The binder, an antibody Fv, covers an arginine- and lysine-rich face of the RRM domain of human peroxisome proliferator-activated receptor gamma coactivator 1-beta. Helices on this face supply charged side chains and a small hydrophobic patch, beside a strongly basic loop.

Target sequence: RVVYIQNLSSDMSSRELKRRFEVFGEIEECEVLTRNRRGEKYGFITYRCSEHAALSLTKGAALRKRNEPSFQLSY

Starting design: VH: QVQLQQSGPRLVRPSQTLSLTCAISGDSITNTKVVWSWIRQSPSRGLEWLGRTYYRSSWNNEYAVSVKSRITVNPDTSRNQFTLQLNSVTPEDTALYYCARLNSGPDAFMIDYWGQGTLVTVSS VL: QSALTQPASVSGSPGQSITISCTGTSSDVVLFAYVTWYQQHPDKAPKVLLYYGDERHSGVSSRFSGSKSGNTASLTISGLQAEDQADYHCSSDPGQSEEVFGGGTKLTVL

The predicted pose of the binder on its target:
């Protein structure tokens, strides 16, 4: 029920990521983090239900705004 | 303050090309946090998105399926403006045409500025 | 056909609350991730009221509020005033697809 998201834009915030991915279901925890070695941003989302996490893996790439890089989603 | 100023002819004959220009002040057409769009409005179809241009690593253009074979949207960085060309027009293309800025920044996703509108009539 | 359906008209008296619906015809859950509401007075361009379904744009009165439930987004206007008489449009821009607009709703303040 935890989904990892790679390749986030440098101005992505935890609040914004949560608001976007709430469309798939209730979120218990959402954080955006910076990788120390290159400044790259990634995040994770903990959904209440594993079915909602699975839906986010299937459809989450569609939440990319067209001026953003493509999300890379995984468990 | 951002302003979008439209210009172009208001009467176009069937089979000709509709051409409109949107001049931008208070922002740059190369702003990577926004998308530049053309939208039209008619009583029969309401608001209808036509196409967009935006800069992300390079220029990108995307068009509505309903007009994709006839439309071109071009940025002009030297004049800080973008244009709409719609070929082979018919009376069904009669509408009020708007250019618009879509704010696509980190905390927003909405059209925050519209041009003044240009009523284009397609008639013999 | 529009992917977003709105009632053609709604009316209310000054001081009342009214709600305008925006219903998707698709079961695609991402359609309502980016719902925006616009107000349009006669002979003027639309202006944004709410984005992300319930976030008020800068300067918009708290009398305007939004919600989403399932396949429907709603705009609620409380304390109706004469100047609220206008057309109201919902829209969605689901990332990789075309921007779509509802058919619009004419609000009459009686």

All structures and binding outcomes here are computed predictions, not experimental measurements. Numbering is sequential along each chain, with no antibody scheme. Binder residues carry VH or VL, and unlabelled residues belong to the target. Each candidate is compared with the parent, the best design so far.

## Candidate 1

Here is how the VH R56Q, VL Q96N variant fares: it is predicted to bind about as well as the parent. In CDR-H2, VH Arg56 hydrogen-bonds to the backbone of Arg66 and Glu68 but sits near the like-charged Arg64. Glutamine sheds both the bonds and the charge, and still rests against Asn67. In CDR-L3, VL Asn96 touches Ala62 where the longer glutamine bonded to Arg64. Gains and losses may cancel, and neither change is kept.

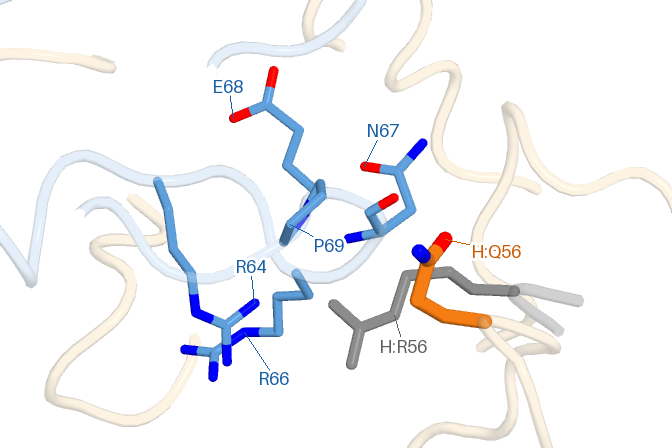
VH R56Q near Arg64, Arg66, Asn67 and Glu68, with the old side chain gray, the new one orange and target residues blue. Throughout, dashed lines are the polar contacts of just the one model drawn; the text follows the consensus of the predictions, so the two can differ.

## Candidate 2

Per the model, VH P106R with VH F109Y and VL D54Q appears neutral. The two CDR-H3 positions keep their partners, Asp11 and Lys65 respectively, and the new arginine makes no salt bridge to Asp11. In CDR-L2, removing the charge of VL Asp54 reduces its salt bridge with Arg19 to simple contact. The parent stays.

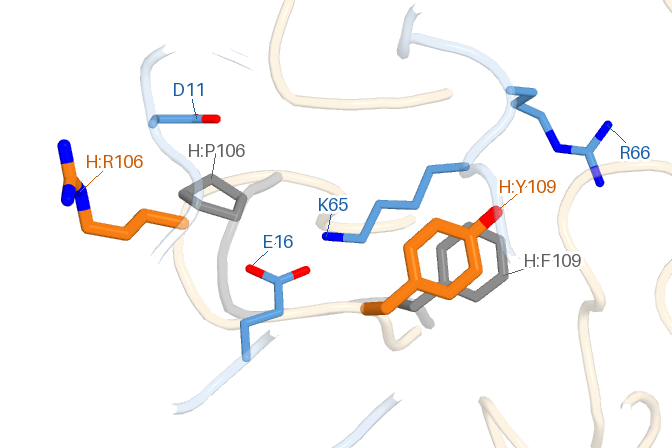
VH P106R and VH F109Y with Asp11, Glu16, Lys65 and Arg66.

## Candidate 3

The VH F109W variant underperforms the parent in predicted binding. Both rings lie against Lys65, but elsewhere in CDR-H3 the backbone of VH Ser104 loses its hydrogen bond to Asn67. The bulkier indole may nudge the loop without adding a useful contact. The change is dropped.

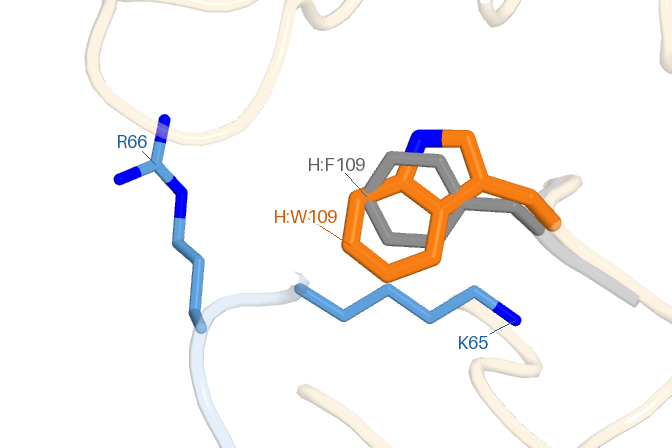
VH F109W beside Lys65 and Arg66.

## Candidate 4

With VH Y54D, VH D107E and VL Y34I, the variant is predicted to bind far worse. In the parent, VH Tyr54 of CDR-H2 leans on Arg66, and VH Asp107 of CDR-H3 lies near Glu16. VL Tyr34 of CDR-L1 contacts Arg20, Leu63 and Lys65 and hydrogen-bonds to the Leu63 backbone. The variant cannot be placed reliably, so its contacts are unknown, though losing two aromatic surfaces is a plausible cost. Nothing is kept.

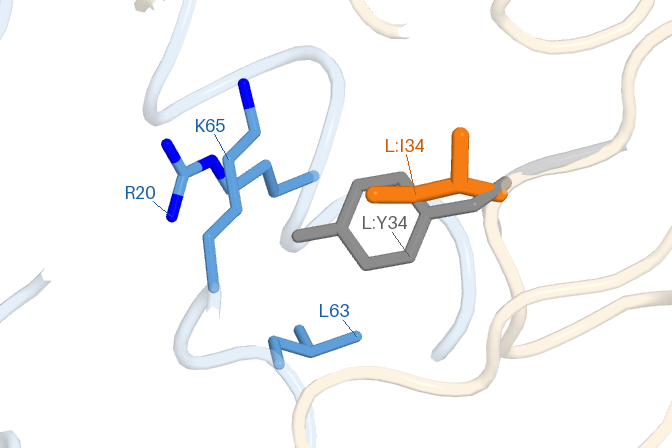
VL Y34I laid onto the parent's pose, with Arg20, Leu63 and Lys65.

## Candidate 5

In the model, VH S104K with VL Y34I and VL G95Q appears to compromise binding severely. The parent's VH Ser104 bonds to Asn67, and the backbone of VL Gly95 in CDR-L3 bonds to Arg66. Again no dependable complex emerges. The isoleucine, shared with candidate 4, is a suspect because it lacks tyrosine's ring and hydroxyl, but a lysine beside the basic loop or a large replacement for glycine could also hurt. All three are dropped.

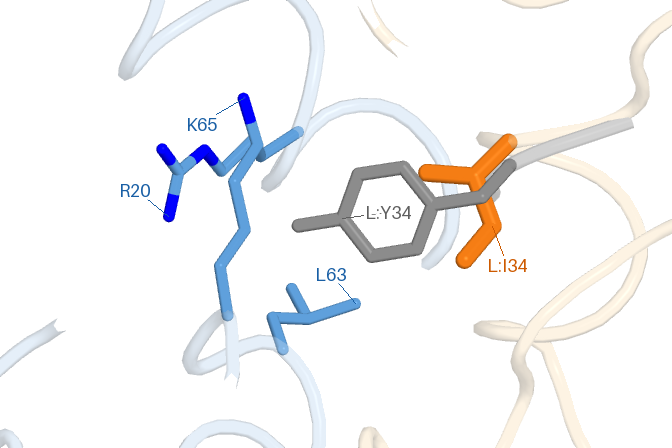
VL Y34I superimposed on the parent's pose, among Arg20, Leu63 and Lys65.

## Candidate 6

VH R56Q alone outperforms the parent in predicted binding. Glutamine keeps contact with Asn67 and gives up arginine's bonds to the backbone of Arg66 and Glu68. Relief of repulsion from Arg64 probably outweighs them. Elsewhere, VL Val30 trades contact with Leu63 for Lys59. The comparison with candidate 1 suggests that VL Q96N masked the benefit there. VH R56Q is carried forward.

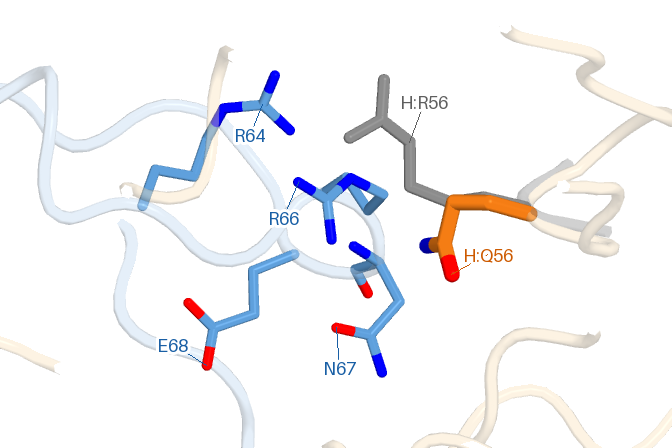
VH R56Q with Arg64, Arg66, Asn67 and Glu68.

## Candidate 7

The verdict on VH S104E with VH A108K: predicted binding improves. Where serine bonded to Asn67, VH Glu104 lies along Lys65 and Arg66, hydrogen-bonds with both and forms a salt bridge to Arg66. VH Lys108, also in CDR-H3, keeps alanine's backbone bond to Lys65. An acid reaching into the basic loop is the likelier source of the gain, although neither change is tested alone. Both enter the parent.

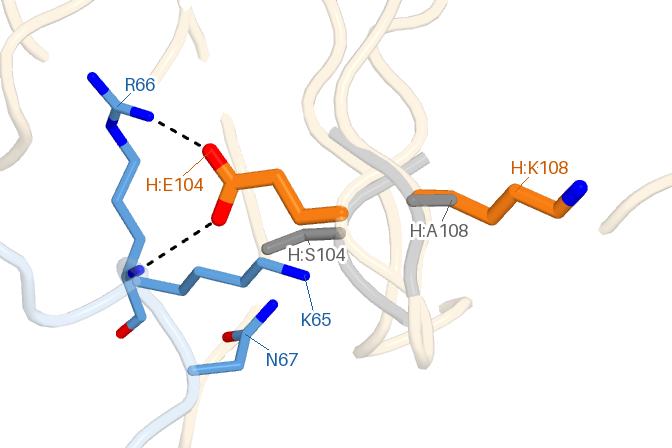
VH S104E and VH A108K against Lys65, Arg66 and Asn67.

## Candidate 8

By the calculation, VL Q96G appears neutral. In this parent the CDR-L3 glutamine only grazes Arg64, Lys65 and Arg66, and glycine retains a faint contact with Arg66. The side chain seems to contribute little at this stage. The parent is unchanged.

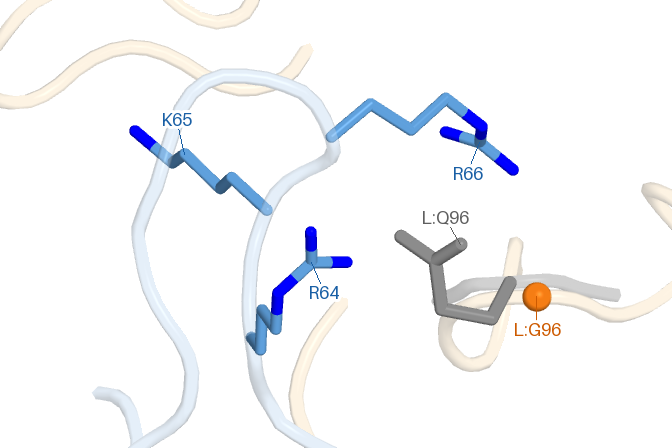
VL Q96G near Arg64, Lys65 and Arg66.

## Candidate 9

The VH V35T, VH D107E variant parallels the parent in modelled binding. In CDR-H1, threonine skims Arg66 just as valine does. VH Glu107 keeps the hydrogen bond to Ser13 and reaches Arg15 for a salt bridge, yet remains close to the like-charged Glu16. The added ion pair brings no evident net gain, and neither change is retained.

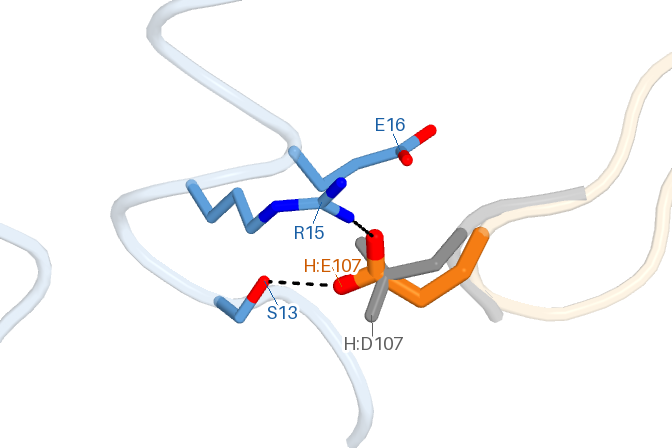
VH D107E with Ser13, Arg15 and Glu16.

## Candidate 10

For VH E104D with VH K108E, the prediction is far weaker binding. The shorter VH Asp104 forms salt bridges to Lys65 and Arg66 but loses glutamate's packing and hydrogen bonds there. VH Glu108 loses the backbone bond to Lys65 and finds no lasting partner. Extra negative charge apparently cannot replace a close fit to this loop. Both changes are discarded.

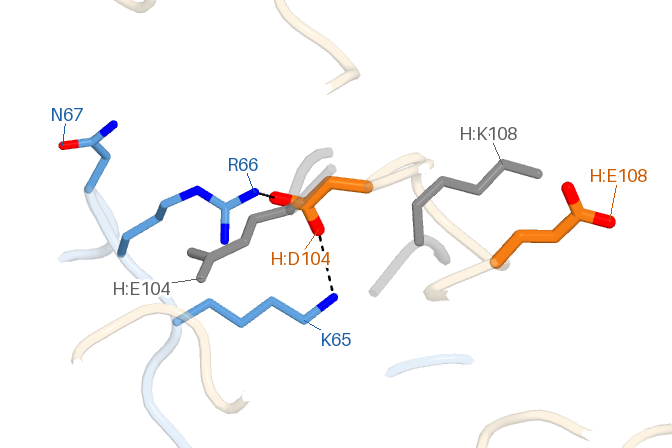
VH E104D and VH K108E beside Lys65, Arg66 and Asn67.

## Candidate 11

Per the model, VH V35Q with VH G105W appears to compromise binding. VH Gln35 makes fuller contact with Arg66, while VH Trp105 meets Asp11 and forfeits glycine's backbone bond to Lys65. Nearby, VH Glu104 loses packing against Arg66, and VH Asp107 loses its bonds to Ser13 and Glu16, suggesting that the large ring distorts CDR-H3. The parent stands.

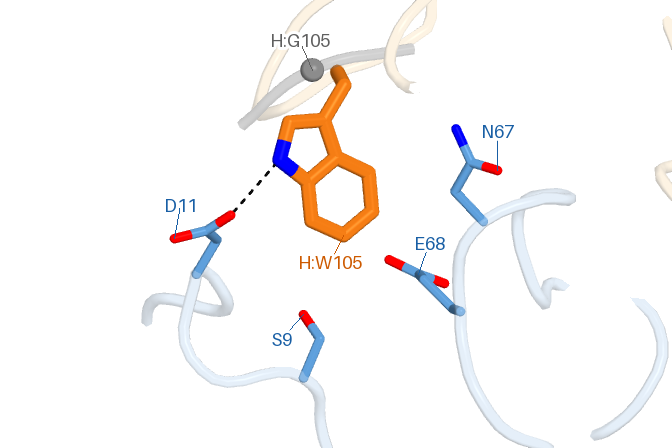
VH G105W among Ser9, Asp11, Asn67 and Glu68.

## Candidate 12

The VL E55Y variant's computed binding matches the parent's. This CDR-L2 glutamate forms salt bridges with Arg15 and Arg19, whereas tyrosine lies against both and hydrogen-bonds to Arg15. Aromatic rings pair well with arginine, which may repay the lost charge. The change is not adopted.

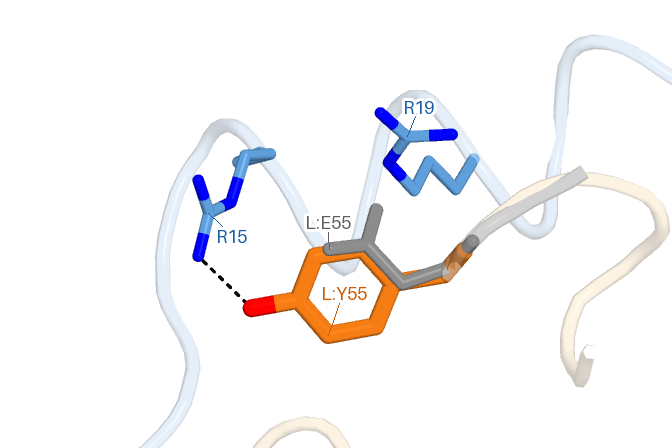
VL E55Y with Arg15 and Arg19.

## Candidate 13

Here is the result for VH Q56Y, VH F109Y and VL G95D: the variant is expected to bind worse. VH Tyr56 contacts Asn67 and Glu68 instead of Arg66 and Asn67, and VH Tyr109 stays marginal. VL Asp95 gains a backbone bond with Ala62 and a salt bridge to Arg64. These contacts do not readily explain the decline, and the set is dropped.

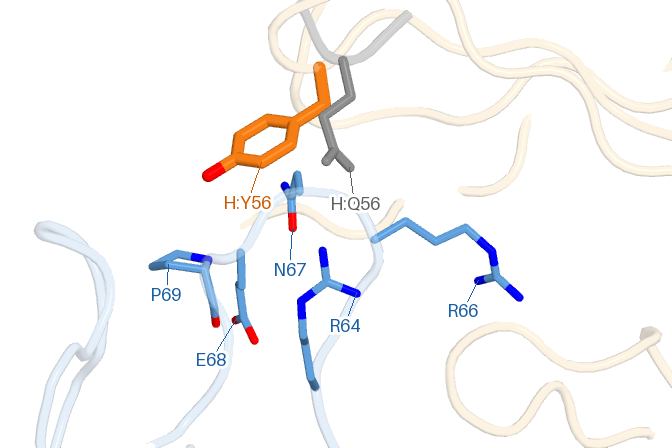
VH Q56Y near Arg64, Arg66, Asn67 and Glu68.

## Candidate 14

As modelled, VH E104D with VH D107G and VL D93E appears to weaken binding greatly. VH Asp104 again pairs with Lys65 and Arg66 without glutamate's hydrogen bonds. VH Gly107 gives up the bonds to Ser13 and Glu16, while VL Glu93 in CDR-L3 preserves the salt bridge to Arg66. Two large losses now share VH E104D, hinting that side-chain reach matters, though both include other changes. None is kept.

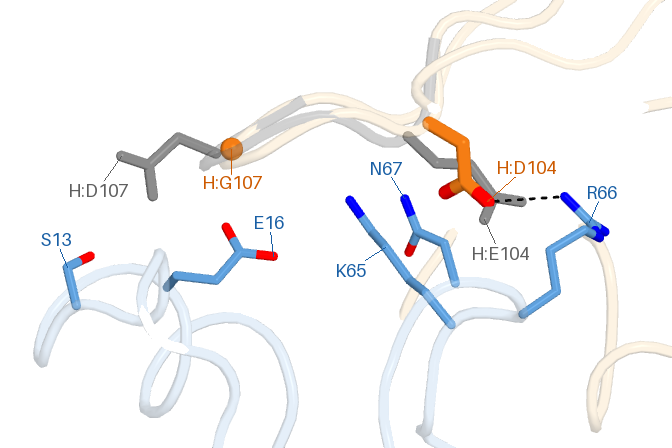
VH E104D and VH D107G with Ser13, Glu16, Lys65 and Arg66.

## Candidate 15

The VH D107Y, VH F109E, VL A33E variant falls far below the parent in predicted binding. It replaces the aspartate that bonds to Ser13 and Glu16 and adds acids at two lightly engaged sites, VH Phe109 near Lys65 and Arg66, and VL Ala33 of CDR-L1 near Val23 and Leu63. A charge beside those hydrophobic residues could be costly, but without a trustworthy structure the cause stays open. The parent is retained.

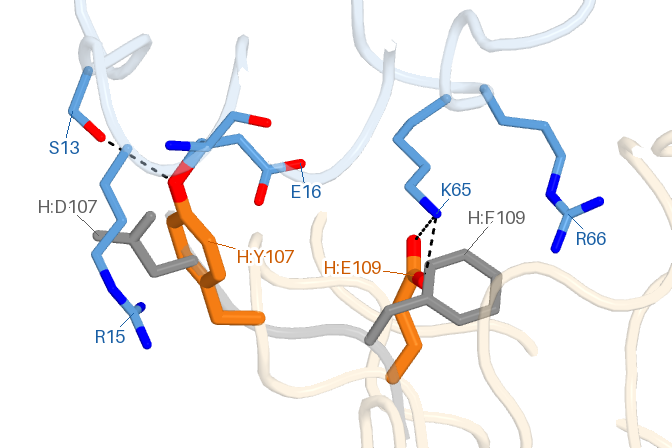
VH D107Y and VH F109E with Ser13, Glu16, Lys65 and Arg66.

## Candidate 16

With VL E55D, the variant is predicted to bind about the same. Aspartate keeps both salt bridges, to Arg15 and Arg19, and still rests on Arg19. The long, flexible arginines can presumably adjust to a shorter acid. The parent keeps its glutamate.

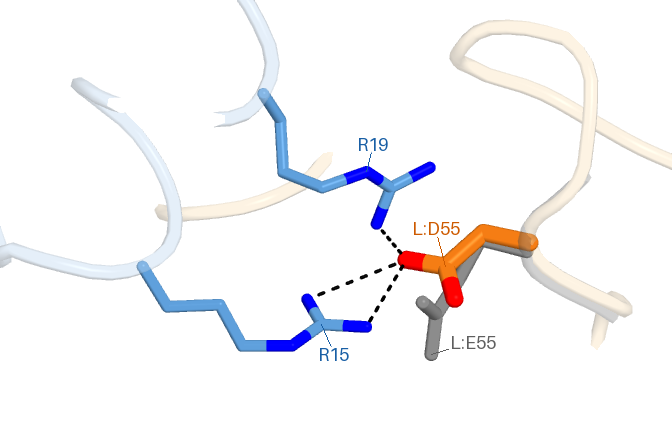
VL E55D beside Arg15 and Arg19.

## Candidate 17

In the model, VL Y52F appears neutral. Removing the hydroxyl from this CDR-L2 ring deletes hydrogen bonds to Glu16 and Lys65, while contact with Glu16 and Arg19 persists. Those bonds seem to add little, perhaps because water serves their partners equally well. The change is not carried forward.

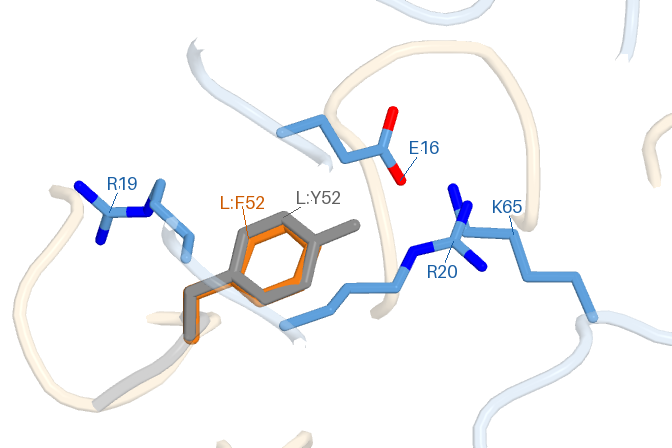
VL Y52F among Glu16, Arg19, Arg20 and Lys65.

## Candidate 18

The VH F109H, VH M110Y, VL G95A variant outperforms the parent in computed binding. VH His109 settles against Lys65, which phenylalanine only brushed. VL Ala95 packs against Lys65 and Arg66, where glycine had just a glancing contact with Ala62. VH position 110 in CDR-H3 has no persistent target contact before or after.

Elsewhere, framework residue VL Lys68 gains a salt bridge to Glu22 and a bond to the Arg19 backbone, while VH Glu62 loses its salt bridge to Arg66. Closer packing around the basic loop may explain the gain, but no single change can be credited. All three are kept.

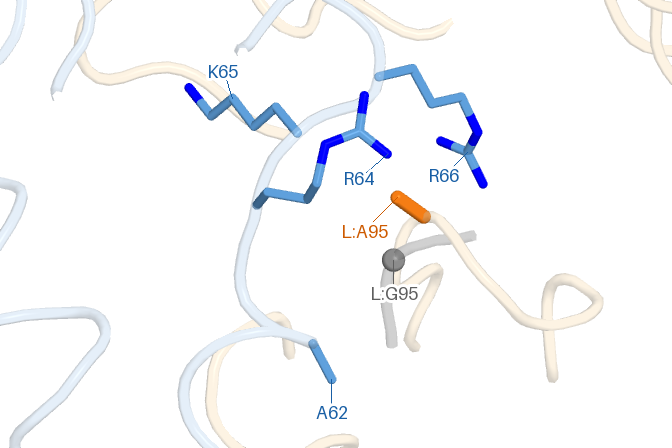
VL G95A with Ala62, Arg64, Lys65 and Arg66.

## The resulting design

Candidate 18 is the best overall, carrying VH R56Q, S104E, A108K, F109H and M110Y together with VL G95A. It is predicted to bind far better than the starting design, and its interface is modelled with moderate confidence.

Final design: VH: QVQLQQSGPRLVRPSQTLSLTCAISGDSITNTKVVWSWIRQSPSRGLEWLGRTYYQSSWNNEYAVSVKSRITVNPDTSRNQFTLQLNSVTPEDTALYYCARLNEGPDKHYIDYWGQGTLVTVSS VL: QSALTQPASVSGSPGQSITISCTGTSSDVVLFAYVTWYQQHPDKAPKVLLYYGDERHSGVSSRFSGSKSGNTASLTISGLQAEDQADYHCSSDPAQSEEVFGGGTKLTVL

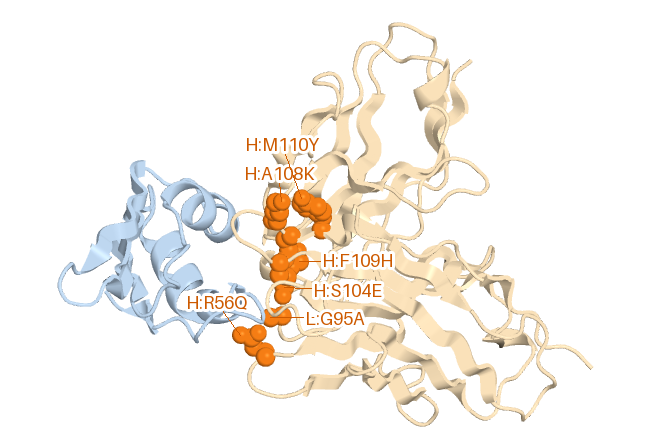
The whole final complex, with the target pale blue, the binder pale orange and side chains that differ from the start as orange spheres.

## What this target wants

The predictions favor a binder that closely fits the loop from Arg64 to Asn67. Arg66 takes acids from VH Glu104 and VL Asp93 and an aromatic face from VH Tyr54. Lys65 takes backbone hydrogen bonds from VH Gly105 and VH Lys108, with packing from VH His109 and the small VL Ala95. At VH position 56, neutral glutamine is favored over arginine, the only gain traced to a single change.

On the helices, the favored design covers Phe24, Ala62 and Leu63 with VL Val29, VL Val30 and VL Tyr34, and meets Arg15 and Arg19 with CDR-L2 acids. CDR-L2 looks tolerant, accepting aspartate or tyrosine at VL position 55 and phenylalanine at VL position 52.

The predictions disfavor tryptophan at VH position 109. From combined changes only, they also argue against shortening VH Glu104, replacing VL Tyr34 with isoleucine, adding bulk at VH Gly105 or placing an acid at VL Ala33. Extra salt bridges do not reliably improve predicted binding, especially when packing and backbone hydrogen bonds are lost alongside them.